# Nanobody variants against SH3 domain-binding glutamic acid-rich-like protein 3

A tyrosine on a strand of SH3 domain-binding glutamic acid-rich-like protein 3 marks the site examined here, which extends over neighbouring helices bearing glutamates. All structures and binding effects below were computed, and none is an experimental finding.

Target sequence: MGVIVYVSSVSSSTELKKHQQKITMVLDGKKIPYEVKDIASSEEAKTEMKHLAGVDAHPPQIANDNVYCGDFFGFDEAVESEELTQFLKL

Starting nanobody: QVQLVESGGGMVQPGGSLRLSCAASGFSLRYWPMSWVRRAPGKGPEWVSVILEYRGSTSYADSVEGRFTISRDNAKNTLYLQMNSLKPEDTALYYCARRRGFDDGGEADYWGQGTQVTVSS

Numbering runs sequentially along each chain rather than by an antibody scheme. Edits were made in the binder, and each variant was compared with the parent sequence, the best design up to that point.

## 1. Gly105Tyr

Gly105 in CDR3 had no lasting contact with the target. The Gly105Tyr variant was predicted to bind about as tightly as the parent sequence and was set aside. The ring rested on target His51, which also gained a hydrogen bond from binder Asp103, but these additions apparently brought little net benefit.

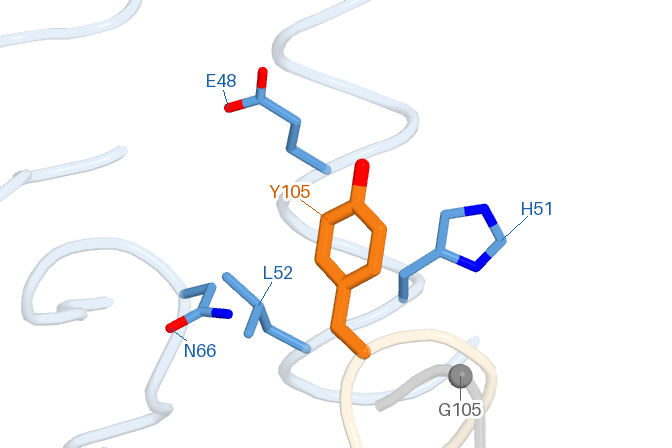
Gly105Tyr is shown with the old residue gray, the new side chain orange, and target residues including His51 and Leu52 blue. Only one of the repeated predictions is pictured each time, with dashes for its possible hydrogen bonds; the text goes by what most predictions agree on, which may be fewer bonds.

## 2. Tyr31Phe, Arg55Asn, Asp103Glu

Tyr31 in CDR1 lay against target Ala78, Glu83, Gln86 and Phe87, with a hydrogen bond to Glu83 and a backbone hydrogen bond to Lys89. Arg55 in CDR2 touched target Phe73, and Asp103 in CDR3 contacted target His51, their backbones hydrogen-bonded. Predicted binding decreased, and the edits were dropped. No reliable binding geometry emerged. Losing the tyrosine hydroxyl may have contributed, although that edit was not isolated.

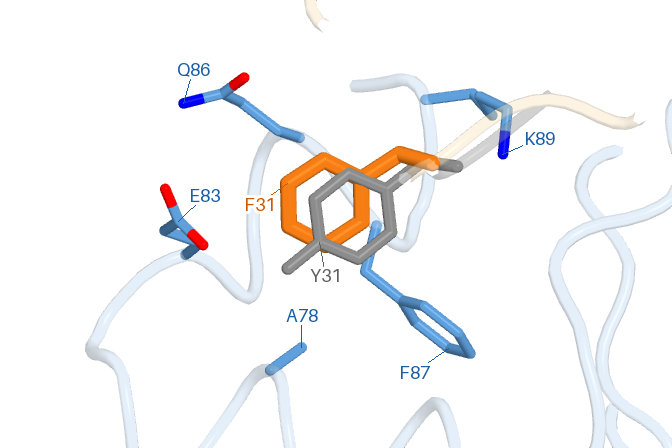
Tyr31Phe is shown with target Ala78, Glu83, Gln86 and Phe87.

## 3. Glu53Pro

Glu53 in CDR2 contacted target Tyr68 and Cys69. The Glu53Pro mutant was expected to bind far more avidly and became the parent sequence. Proline kept the Tyr68 contact, while binder Leu52 and Phe102 both gained packing against target Ala53. Its compact ring restricts the backbone and probably held CDR2 in a shape suited to the strand.

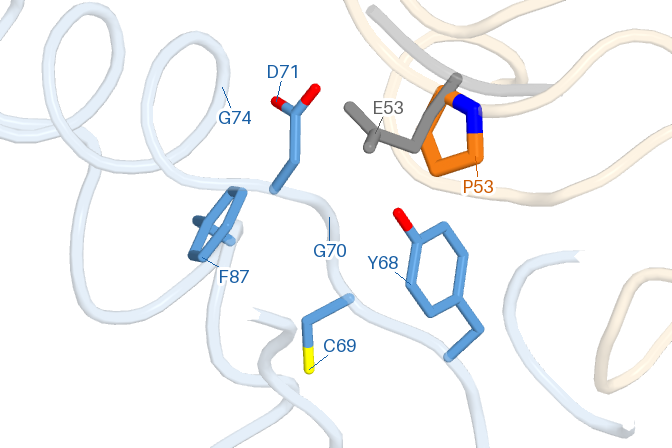
Glu53Pro is shown with target Tyr68, Cys69 and Gly70.

## 4. Trp32Gln

Trp32 in CDR1 lay against target Val67 and Lys89. Trp32Gln greatly weakened modelled binding and was discarded. The variant could not be placed with confidence. Glutamine probably could not replace the broad indole surface, which suits both valine and the aliphatic part of lysine.

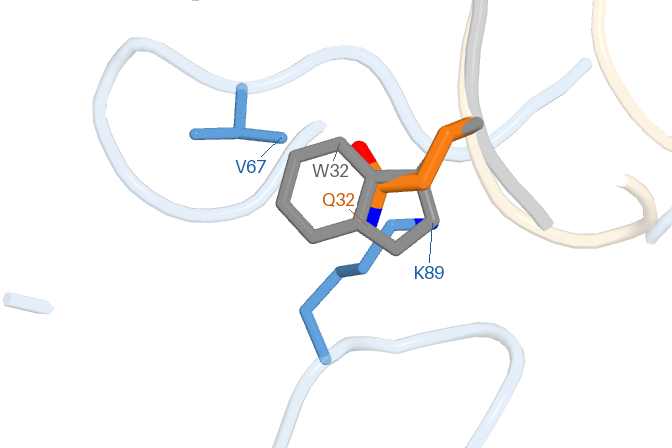
Trp32Gln is overlaid on the earlier design's pose, beside target Val67 and Lys89.

## 5. Trp32Tyr, Leu52Asn, Phe102Tyr

Trp32 touched target Val67 and Lys89, and binder Leu52 in CDR2 touched target Ala53 and Tyr68. Phe102 in CDR3 covered target Ala53 and Gly54 and shared a backbone hydrogen bond with target Leu52. With these edits, the modelled complex appeared far less stable, so the parent sequence stayed. The new contacts were uncertain, but reduced nonpolar packing offered a plausible explanation.

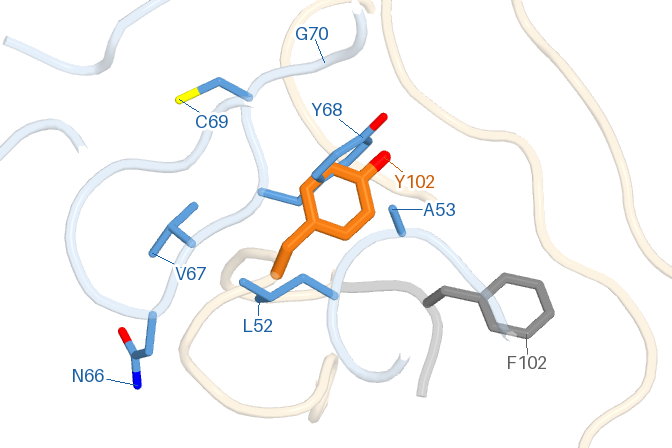
Phe102Tyr is overlaid on the earlier design's pose, with target Leu52, Ala53 and Tyr68.

## 6. Trp32Glu, Tyr54Ile, Asp104Thr

Trp32 contacted target Val67 and Lys89, Tyr54 in CDR2 met target Gly74, Glu77 and Phe87, and Asp104 in CDR3 grazed target His51. In predicted binding, the variant greatly underperformed the parent sequence and was dropped. Its placement was unresolved. A carboxylate would probably suit the valine poorly, though the other edits could also have mattered.

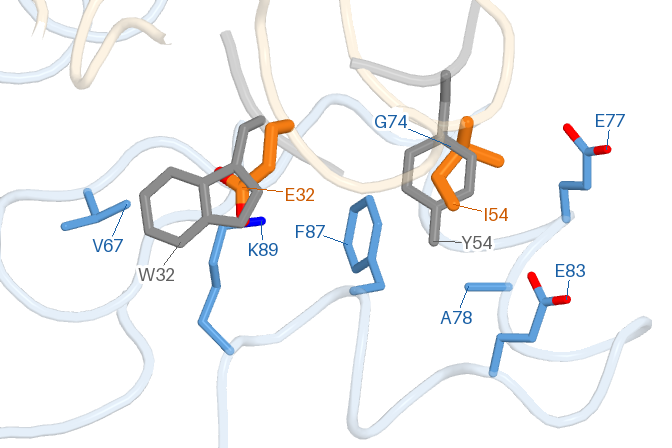
Tyr54Ile and Trp32Glu are shown with target Val67, Gly74, Glu77, Phe87 and Lys89.

## 7. Trp32Tyr, Pro53Gly, Phe102Tyr

Trp32 met target Val67 and Lys89, Pro53 met target Tyr68, and Phe102 lay along target Leu52 to Gly54. The variant was predicted to bind far less tightly and was not kept. No dependable structure resulted. A smaller aromatic in CDR1, a more flexible CDR2, or both might have been responsible.

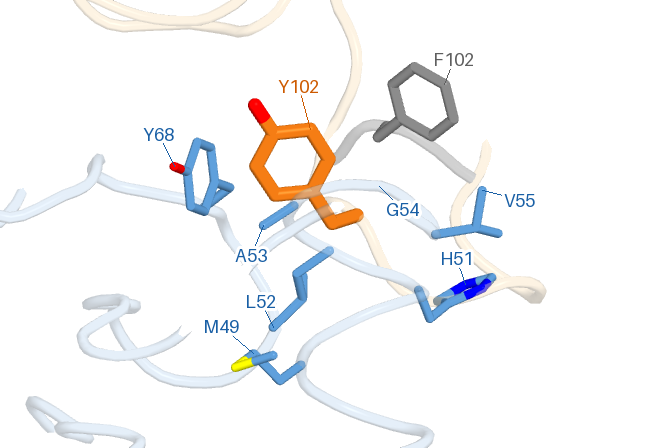
Phe102Tyr is overlaid on the earlier design's pose, with target Leu52, Ala53 and Gly54.

## 8. Ser28Arg, Pro33Val, Tyr54Gly

In CDR1, Ser28 had no persistent partner and Pro33 touched target Tyr68. Tyr54 lay against target Gly74, Glu77 and Phe87. Computed binding increased, and all three edits were carried forward. Arg28 formed a salt bridge with target Glu83, and Val33 kept the Tyr68 contact. Binder Gly54 only brushed target Gly74, and binder Leu52 lost contact with target Ala53. The added polar contact or a better loop fit may have outweighed the lost packing, but no edit could be credited alone.

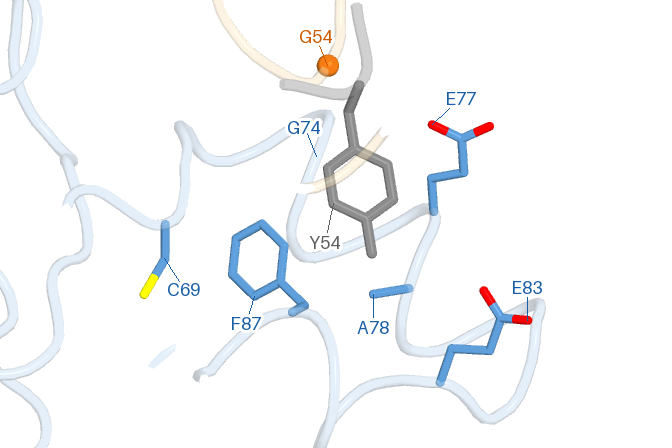
Tyr54Gly is shown with target Gly74, Glu77 and Phe87.

## 9. Pro53Leu

Pro53 rested on target Tyr68. The Pro53Leu mutant was expected to bind far less avidly, so proline stayed. Leucine contacted target Cys69 and Gly70 instead of Tyr68, suggesting that the position needed proline's shape and rigidity more than hydrophobicity alone.

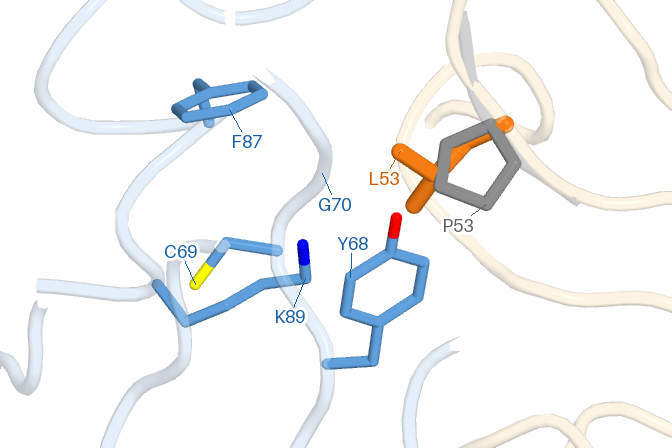
Pro53Leu is shown with target Tyr68, Cys69 and Gly70.

## 10. Arg28Thr

Arg28 formed a salt bridge with target Glu83. Arg28Thr had essentially no effect on predicted binding and was not adopted. Threonine hydrogen-bonded to target Gln86, perhaps compensating for the lost ion pair.

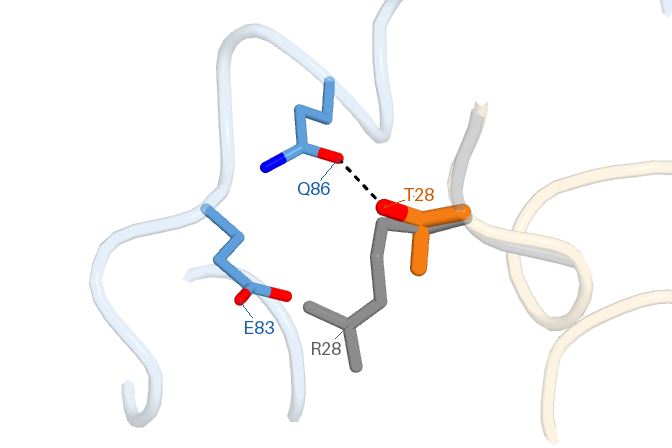
Arg28Thr is shown with target Glu83 and Gln86.

## 11. Arg28Asn

The same arginine, paired with target Glu83, was changed to asparagine. The modelled complex appeared about as stable as that of the parent sequence, which was retained. Asn28 hydrogen-bonded to target Glu83, suggesting that a neutral polar contact could serve as well as a charged one.

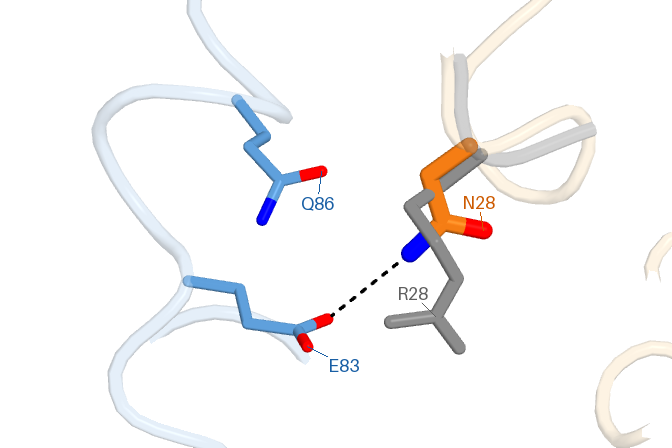
Arg28Asn is shown with target Glu83 and Gln86.

## 12. Arg30Tyr, Gly54Ala, Phe102Tyr

Arg30 in CDR1 formed a salt bridge with target Glu77, binder Gly54 grazed target Gly74, and Phe102 lay along target Leu52 to Gly54. The variant outperformed the parent sequence in predicted binding and replaced it. Tyr30 both packed against and hydrogen-bonded to target Glu77, Ala54 brushed target Gly74 and Glu77, and Tyr102 preserved phenylalanine's contacts. Binder Pro53 gained contact with target Cys69, while binder Arg55 left target Phe73. A closer fit around Glu77 may have helped, although the contributions could not be separated.

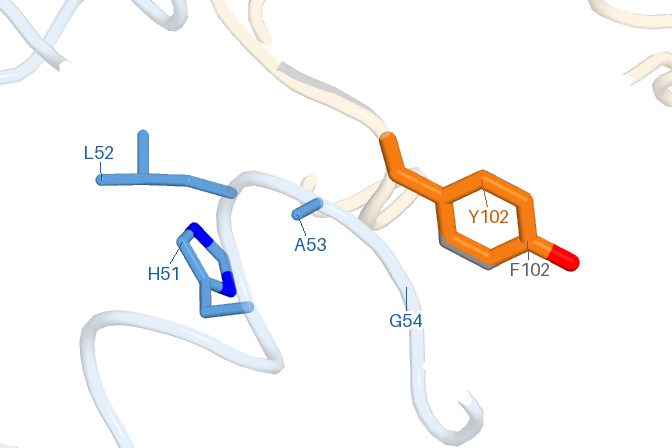
Phe102Tyr is shown with target His51, Leu52, Ala53 and Gly54.

## 13. Trp32Lys, Arg55Met, Tyr102Leu

Trp32 contacted target Val67 and Lys89, Arg55 scarcely reached target Glu77, and Tyr102 followed target Leu52 to Gly54. The variant was predicted to bind far less tightly and was discarded. Its contacts could not be assigned. Removing two aromatic side chains and introducing positive charge near target Lys89 were both plausible costs.

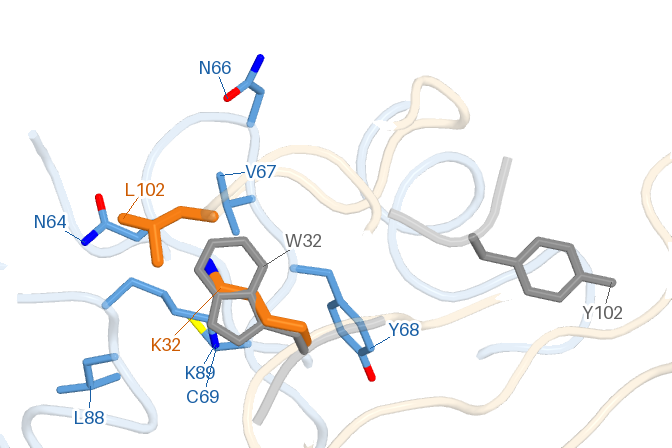
Tyr102Leu and Trp32Lys are overlaid on the earlier design's pose, with target Val67, Tyr68 and Lys89.

## 14. Asp103Leu

Asp103 lay against target His51 and shared a backbone hydrogen bond with it. Computed binding showed no appreciable change, and aspartate was kept. Leucine lost the packing but preserved the hydrogen bond, suggesting that this position acted mainly through its backbone.

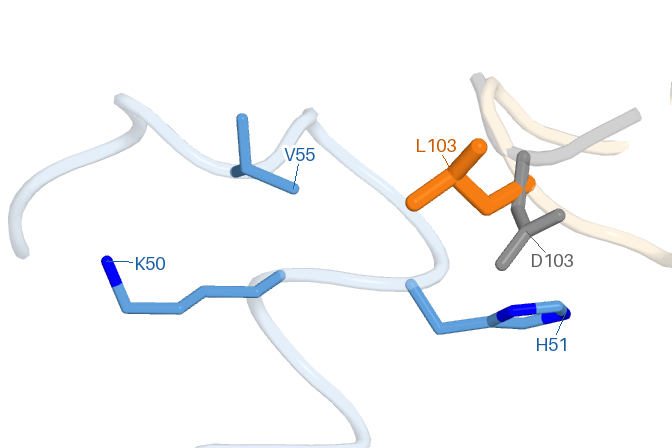
Asp103Leu is shown with target Lys50, His51 and Val55.

## 15. Arg28Glu, Gly101Tyr, Asp103Pro

Arg28 paired with target Glu83 and hydrogen-bonded to target Gln86. Gly101 in CDR3 skimmed target His51, Leu52 and Tyr68, while Asp103 bonded to the His51 backbone. The mutant was expected to bind far less avidly and was dropped. Without a trustworthy structure, the possible causes included repulsion from Glu83, crowding at binder position 101 and proline's lack of a backbone NH.

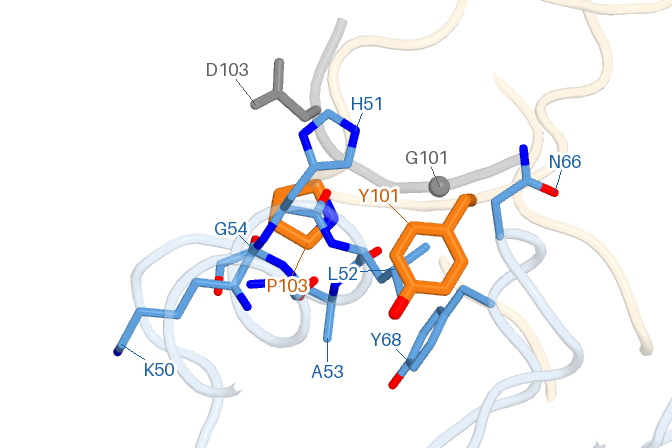
Gly101Tyr and Asp103Pro are overlaid on the earlier design's pose, with target His51, Leu52 and Tyr68.

## 16. Arg28Gln, Tyr31Lys, Arg100Tyr

Arg28 engaged target Glu83 and Gln86, as did Tyr31, which also reached target Phe87 and Lys89. Arg100 in CDR3 lay against target Val67 and shared a backbone hydrogen bond with target Tyr68. The edits greatly weakened modelled binding and were not kept. The bound arrangement was uncertain. Because position 28 had tolerated other neutral polar residues, the changes at 31 and 100 seemed the likelier causes.

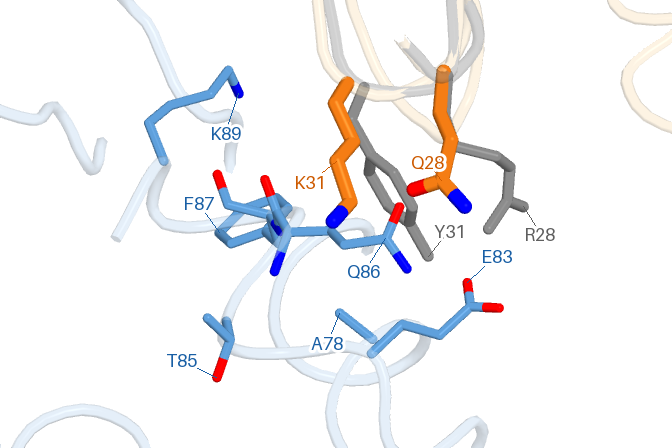
Tyr31Lys and Arg28Gln are overlaid on the earlier design's pose, with target Glu83, Gln86 and Phe87.

## The best design and what the predictions favored

Variant 12 ranked highest, with predicted binding far better than that of the start. It carried Ser28Arg, Arg30Tyr, Pro33Val, Glu53Pro, Tyr54Ala and Phe102Tyr.

Final sequence: QVQLVESGGGMVQPGGSLRLSCAASGFRLYYWVMSWVRRAPGKGPEWVSVILPARGSTSYADSVEGRFTISRDNAKNTLYLQMNSLKPEDTALYYCARRRGYDDGGEADYWGQGTQVTVSS

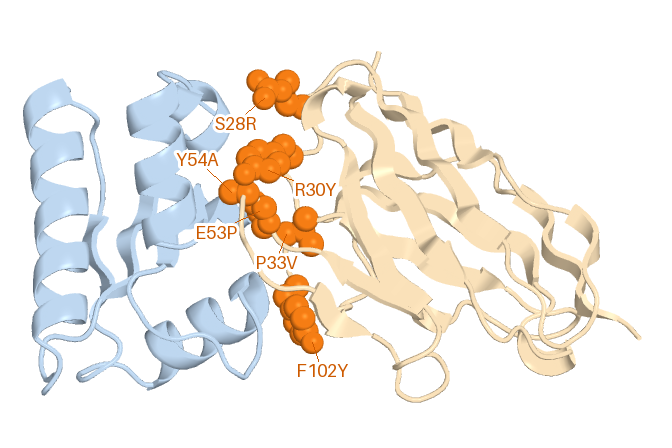
The whole final complex is shown with the target pale blue, the binder pale orange, and side chains differing from the start as orange spheres.

The predictions favored nonpolar packing along the target strand from Val67 to Cys69. Single edits supported binder Trp32 and Pro53 most clearly, pointing to a broad aromatic and a compact, rigid ring, respectively. Binder Val33, Leu52 and Arg100 completed this surface, with Arg100 also bonding to the target backbone.

Against the helices bearing target Glu77 and Glu83, the favored binder presented tyrosines at 30 and 31, although neither was tested alone, and a hydrogen-bond donor at 28, where arginine, threonine and asparagine were comparable. In CDR3, phenylalanine or tyrosine at 102 and aspartate or leucine at 103 preserved backbone bonds to target Leu52 and His51. Small residues were accommodated at binder position 54.

The predictions disfavored every variant that replaced binder Trp32 or Pro53. Evidence from combined edits argued more tentatively against replacing binder Tyr31, Leu52 or Arg100, and against an acid at 28, bulk at 101 or proline at 103.